Mutating a nanobody against chorismate mutase

The target is chorismate mutase: MDISDWRARIDTVDQIIIDLLNRRMGYAQEIGHLKQAKGQQVRDPQREREVIDRLKAYNQGPIGDEAIADLYTRIITEARNLEGEAP

The starting nanobody, numbered sequentially along the chain, is: QVQLQESGGGLVQAGGSLRLSCAASERTFRRYLVGWFRQAPGREREFLAQIIWYTGSGYYAESVKDRTTISRDNAKNTVYLEMNNLNADDTGIYFCAAARRVALGNPGGYDYWGQGTQVTVSS

In silico complex, binder last:
């Protein structure tokens, strides 16, 4: 396989990543709806920490644990924004 | 900026049904939560329904949930409100509104509003 073949495979994976991120964001919107109906706070720092810790524990790939933490911090921030409480 | 356009209002017979549409030209419209409200003269805006675009889940005010359906059509970039068994108390101006964040039935949480469409229920 040449470089263009590997890039084509990456392009397909990138579409999957975007689809899964948006699915995750849709679930965040459902959670935000339930939290607001119950009067709960949107931000949950303990839950956020638990998610990142679990993902580091699952990590078997070439991506580093701190890179996973950085990426998921951004993902969680966007999900929190969609859940409805502005800082 | 999102510009919303309601359509489908008009005169409806008591016991009848309405189907309202809310459309926007912006492709990012699907990123928003879309709600429907109505307002009778001299009253505050009343929440009717909200839809989460990605999941398609509809949430409804208790007063209308038994006879109301909110839905969307991805191909037409449009949200619909259907309401059955109309009565005179359903007369008013119906608004669609869009929110970036979950807002439930709080009008203050919606960032963009249509001009409204009049629905008049005759007896």

Every structure and outcome here is computed, and none comes from a binding measurement.

Trial 1. We begin with R101Q, in the nanobody's CDR3 loop. The arginine lies against the target's N81 and G84 and hydrogen-bonds to the backbone of N81. The predicted effect is about neutral, so the starting sequence remains our working design. Glutamine makes the same contacts, which suggests that they don't require a positive charge.

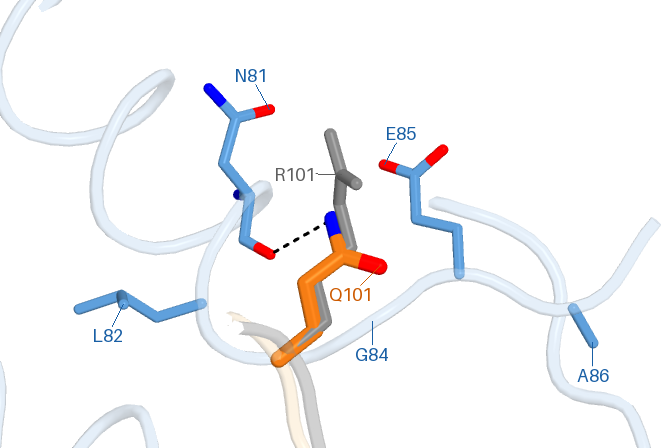
R101Q, with the old side chain in gray, the new one in orange, and target residues including N81 and G84 in blue. In every panel, a dashed line is a polar contact in that particular model; the text goes by what most predictions agree on, which may be fewer bonds.

Trial 2. Over in CDR2, W53S replaces a tryptophan that has no consistent contact with the target. The modelled interaction gets weaker. The variant cannot be placed on the target with confidence, and the contacts don't explain why.

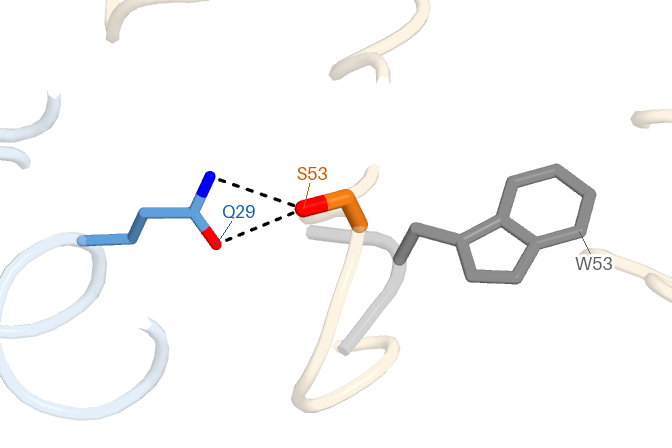
W53S beside the target's Q29.

Trial 3. R101G removes the side chain from the residue that meets the target's N81 and G84. This is predicted to diminish binding, and no reliable complex emerges. Since glutamine is tolerated, the position may need a side chain to rest on the target, or glycine may make CDR3 too flexible.

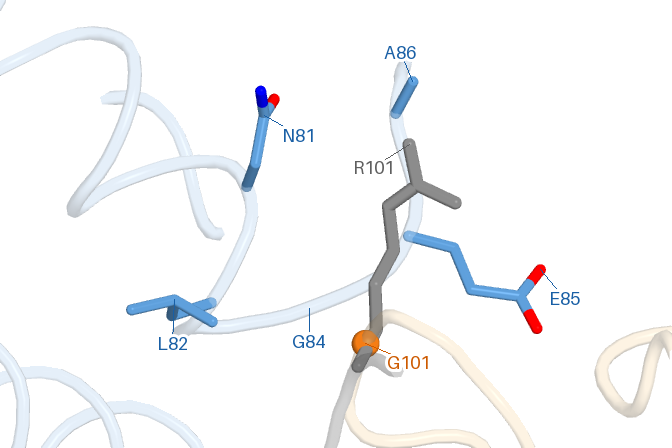
R101G near the target's N81, L82 and G84.

Trial 4. Now take T55K, in CDR2. The threonine touches the target's G26 and E30 and hydrogen-bonds to the latter. The predicted effect is negative, with the binding geometry left uncertain. You might expect lysine to suit a nearby glutamate, but its long, flexible chain may fit poorly against this stretch of helix.

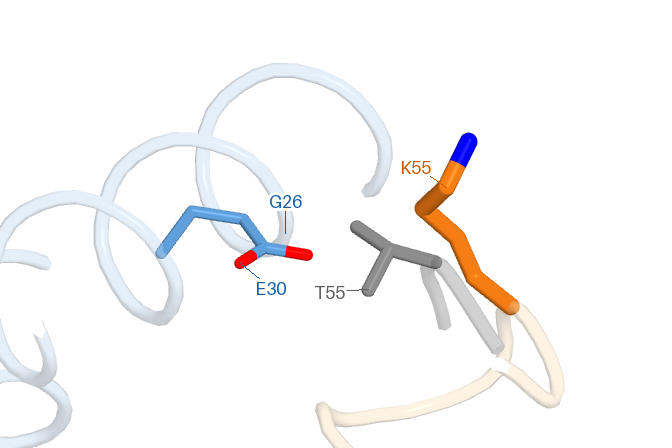
T55K laid onto the working design's pose, with the target's G26 and E30.

Trial 5. Y59T changes a CDR2 tyrosine that hydrogen-bonds to the target's E30 and leans on H33. The mutation is expected to reduce affinity. We have no trustworthy structure to inspect, but threonine, although it has a hydroxyl too, is probably too short to reach the same partners.

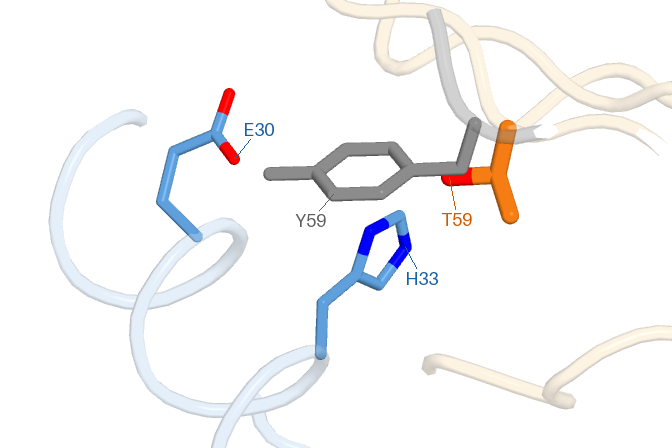
Y59T with the target's E30 and H33.

Trial 6. I52T and S57R come together in CDR2. I52 sits against the target's Q29 and E30, while S57 hydrogen-bonds to E30. The modelled interaction weakens, and the nanobody finds no convincing placement. Arginine may be too bulky for the serine's spot, though we can't separate that from the change at 52.

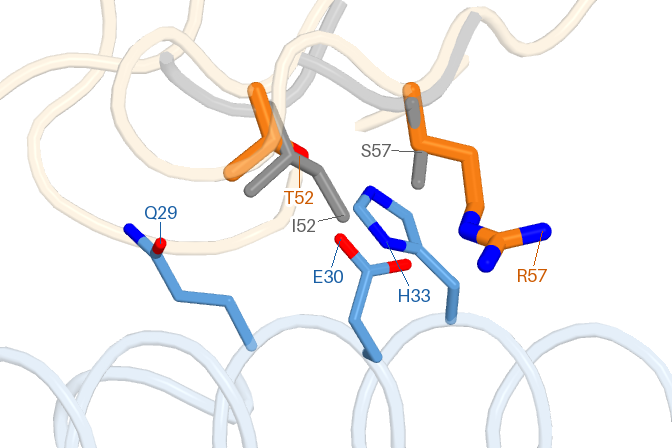
I52T and S57R near the target's Q29, E30 and H33.

Trial 7. Next, I52S is paired with W53S. The isoleucine touches the target's Q29 and E30, and the tryptophan has no lasting partner. The pair is predicted to boost binding, and both mutations enter the working design. S52 hydrogen-bonds to E30, and S53 to Q29, through backbone as well as side chain. The nanobody's L33, in CDR1, now reaches Q29, although T55 loses touch with G26 and S57 loses its bond to E30. Smaller polar residues plausibly let the loop settle differently against the helix. Remember that W53S alone has a negative predicted effect, so context matters. We never see I52S alone, and the credit stays with the pair.

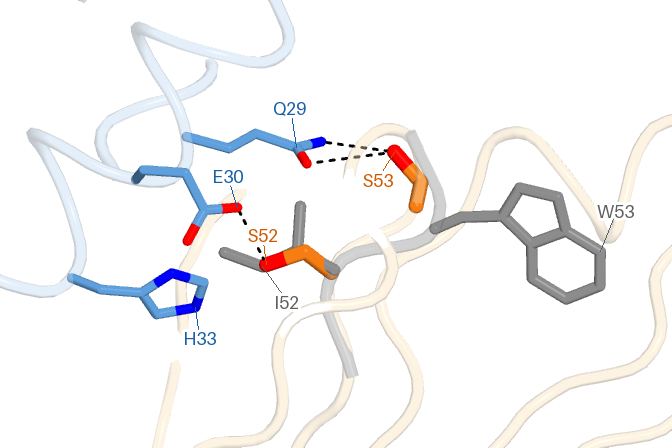
I52S and W53S with the target's Q29, E30 and H33.

Trial 8. On that background, consider Y59F with V102D. Y59 bonds to the target's E30 and contacts H33. V102, in CDR3, nestles among the target's Q29, G32, H33, Q36 and E83, while its backbone hydrogen-bonds to Q36 and to the backbone of L82. The predicted effect is strongly negative, leaving no dependable model of the complex. Phenylalanine lacks the hydroxyl for E30, and aspartate brings a charge into close quarters near E83. Either or both could be responsible.

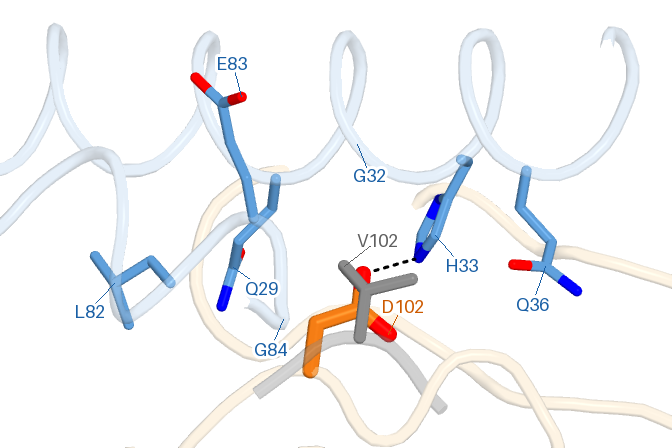
V102D among target residues including Q29, H33, Q36 and E83.

Trial 9. V102L changes only that valine, enclosed by target residues such as G32, H33 and E83. The modelled interaction gets much weaker, and the nanobody's position becomes uncertain. Leucine is also hydrophobic and just a carbon larger, so the site seems particular about size and shape.

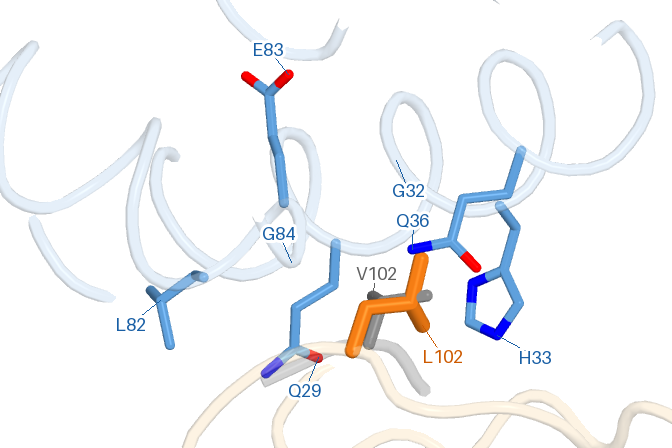
V102L among target residues including G32, H33, Q36 and L82.

Trial 10. S52D and L104V alter both loops. S52 hydrogen-bonds to the target's E30, and L104, in CDR3, rests on H33. Together they are expected to reduce affinity sharply, and no clear binding mode appears. Aspartate would probably repel E30, and valine may fall short of H33, but this trial can't apportion the loss.

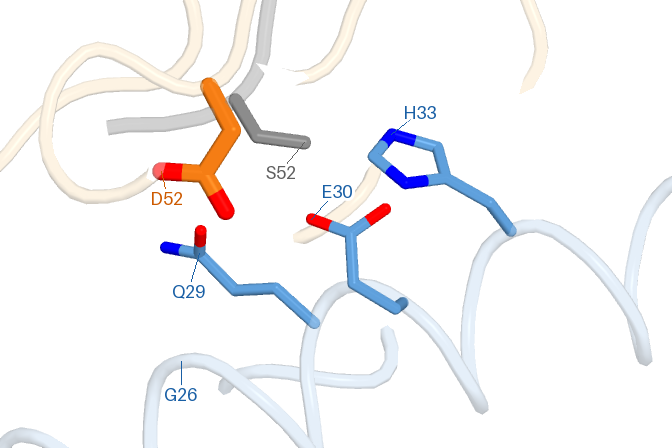
S52D overlaid on the working design's pose, with the target's G26, Q29, E30 and H33.

Trial 11. Y54F takes the hydroxyl off a CDR2 tyrosine that lies across the target's N22, R23 and G26. The predicted effect is negative. Yet phenylalanine keeps those contacts, and the nanobody's Y59 even gains a hydrogen bond to H33. The hydroxyl appears to matter for a reason the contacts don't reveal.

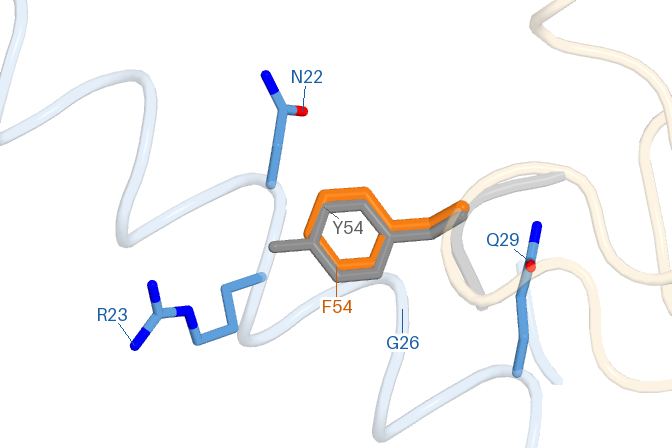
Y54F with the target's N22, R23, G26 and Q29.

Trial 12. R101G returns, now with serines at 52 and 53. Here the arginine touches the target's N81 and G84 and bonds to the backbone of E85. The mutation is predicted to diminish binding greatly. Again the complex is poorly defined, and lost packing or a looser CDR3 remains a reasonable explanation.

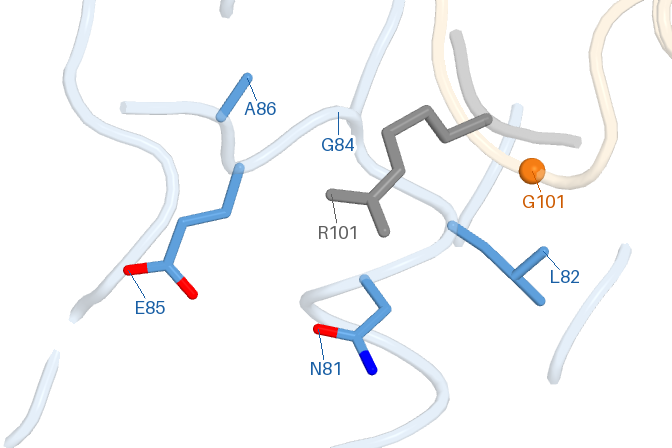
R101G superimposed on the working design's pose, near the target's N81, G84 and E85.

Trial 13. With Y59R, we revisit the tyrosine that bonds to the target's E30 and lies against H33. The modelled interaction becomes far weaker, with no credible arrangement of the two proteins. Arginine could in principle pair with E30, but this result and Y59T both suggest a need for tyrosine's rigid ring and reach.

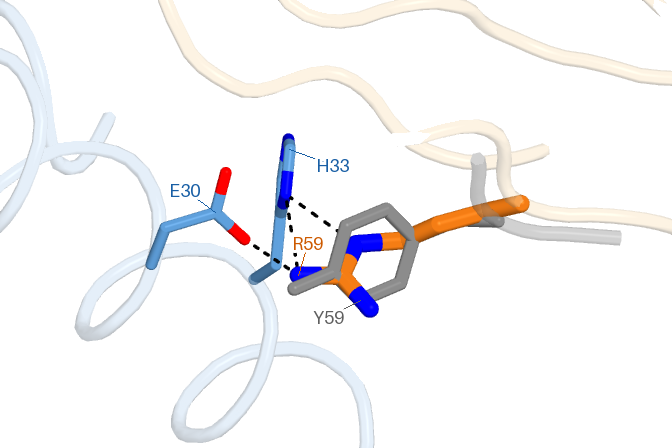
Y59R beside the target's E30 and H33.

Trial 14. Y54Q puts a flexible amide in place of the ring covering the target's N22, R23 and G26. A large reduction in affinity is expected, and the new contacts can't be assigned reliably. Since phenylalanine costs less, the aromatic surface probably supplies much of what this position contributes.

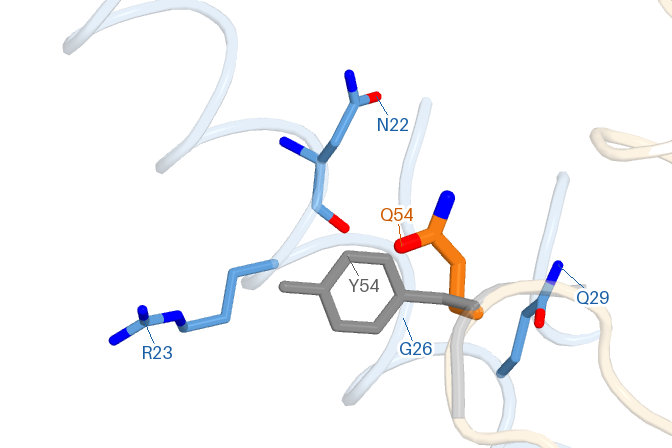
Y54Q laid onto the working design's pose, with the target's N22, R23, G26 and Q29.

Trial 15. S53T adds a methyl group to the serine that hydrogen-bonds to the target's Q29. The predicted effect is strongly negative, and the variant has no well-defined fit. Branching next to the backbone may disturb the loop's approach to Q29. Bulk alone is a doubtful explanation, since the starting loop accommodates tryptophan here.

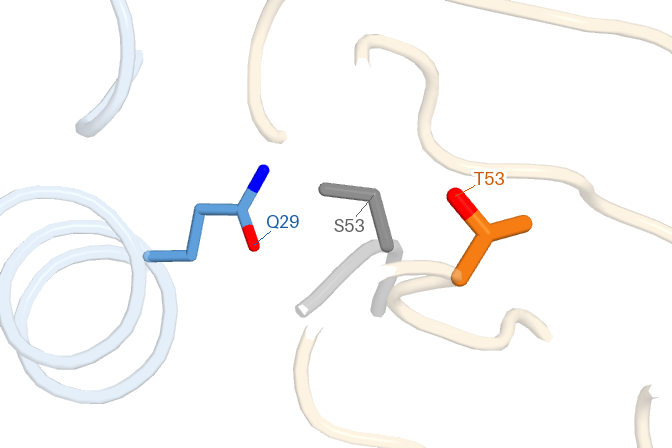
S53T next to the target's Q29.

Trial 16. V102W replaces the valine tucked between the target's Q29, G32, H33, Q36 and E83. Binding is predicted to diminish steeply, and we get no reliable picture of the complex. Tryptophan is probably much too large, in keeping with the leucine result.

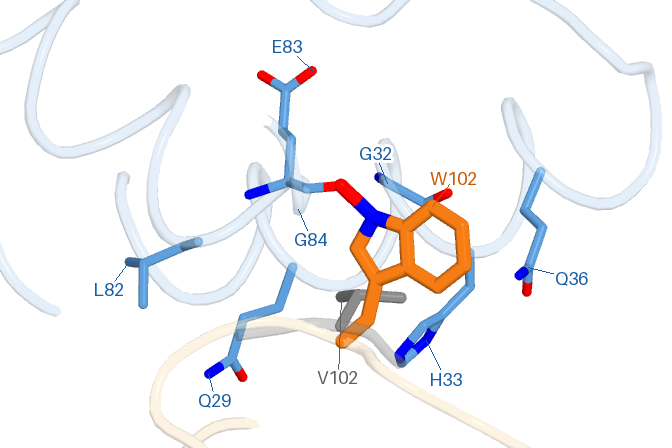
V102W among target residues including Q29, G32, H33 and E83.

Trial 17. T55F replaces the threonine whose only target partner is now E30, which it touches and hydrogen-bonds to. The modelled interaction gets much stronger, and the mutation joins the working design. F55 gives up that hydrogen bond but spreads over the target's G26, Y27 and E30. Elsewhere in the nanobody, Y54 gains a backbone hydrogen bond to Q29, and S57 recovers its bond to E30. Because G26 has no side chain, it likely leaves a shallow hollow on the helix that a flat ring covers better than threonine or lysine can.

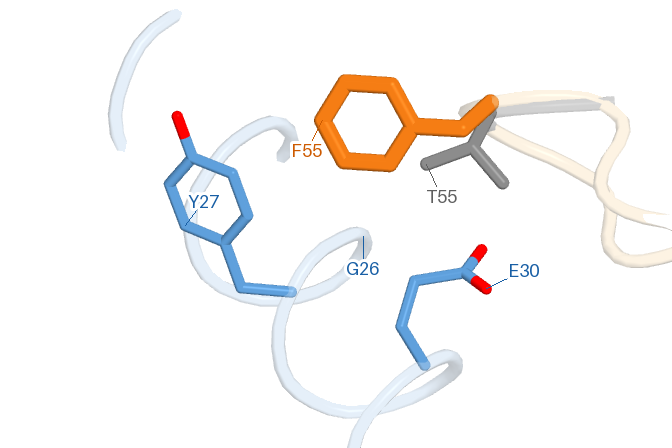
T55F with the target's G26, Y27 and E30.

The best design overall therefore carries I52S, W53S and T55F. Together they are expected to enhance affinity greatly over the start, although confidence in the predicted interface is only moderate.

Its sequence is: QVQLQESGGGLVQAGGSLRLSCAASERTFRRYLVGWFRQAPGREREFLAQISSYFGSGYYAESVKDRTTISRDNAKNTVYLEMNNLNADDTGIYFCAAARRVALGNPGGYDYWGQGTQVTVSS

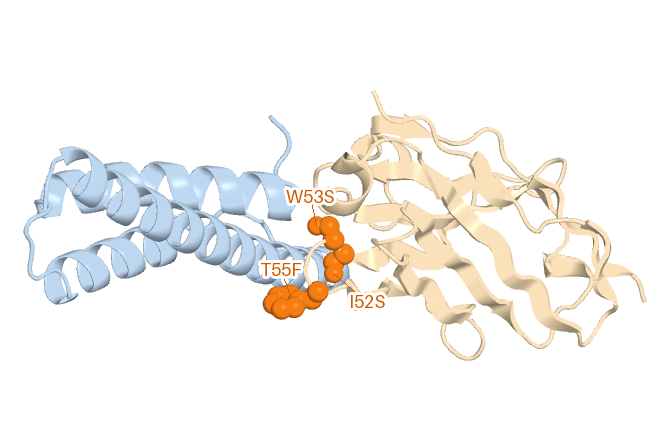
The whole final complex, with the target in pale blue, the nanobody in pale orange, and the side chains changed by I52S, W53S and T55F as orange spheres.

So what does this target want from a binder? Around its Q29 and E30, the predictions favor neutral hydrogen-bonding partners from CDR2: serines at 52 and 53, introduced together, alongside S57 and Y59. Around its G26, they favor aromatic rings, with tyrosine at 54 and phenylalanine at 55. In CDR3, they favor a compact valine at 102 and a substantial side chain at 101, either arginine or, at least in the starting design, glutamine. The nanobody's L33, Q50 and L104 complete the modelled interface at the target's Q29, H33 and Q36, but none is varied on its own.

The predictions argue against enlarging 102, putting glycine at 101, swapping serine for threonine at 53, or removing the rings at 54 and 59. Nor does any variant that brings lysine or arginine toward the target's E30 come out ahead. On this surface, they favor close fit and well-placed hydrogen bonds over added charge.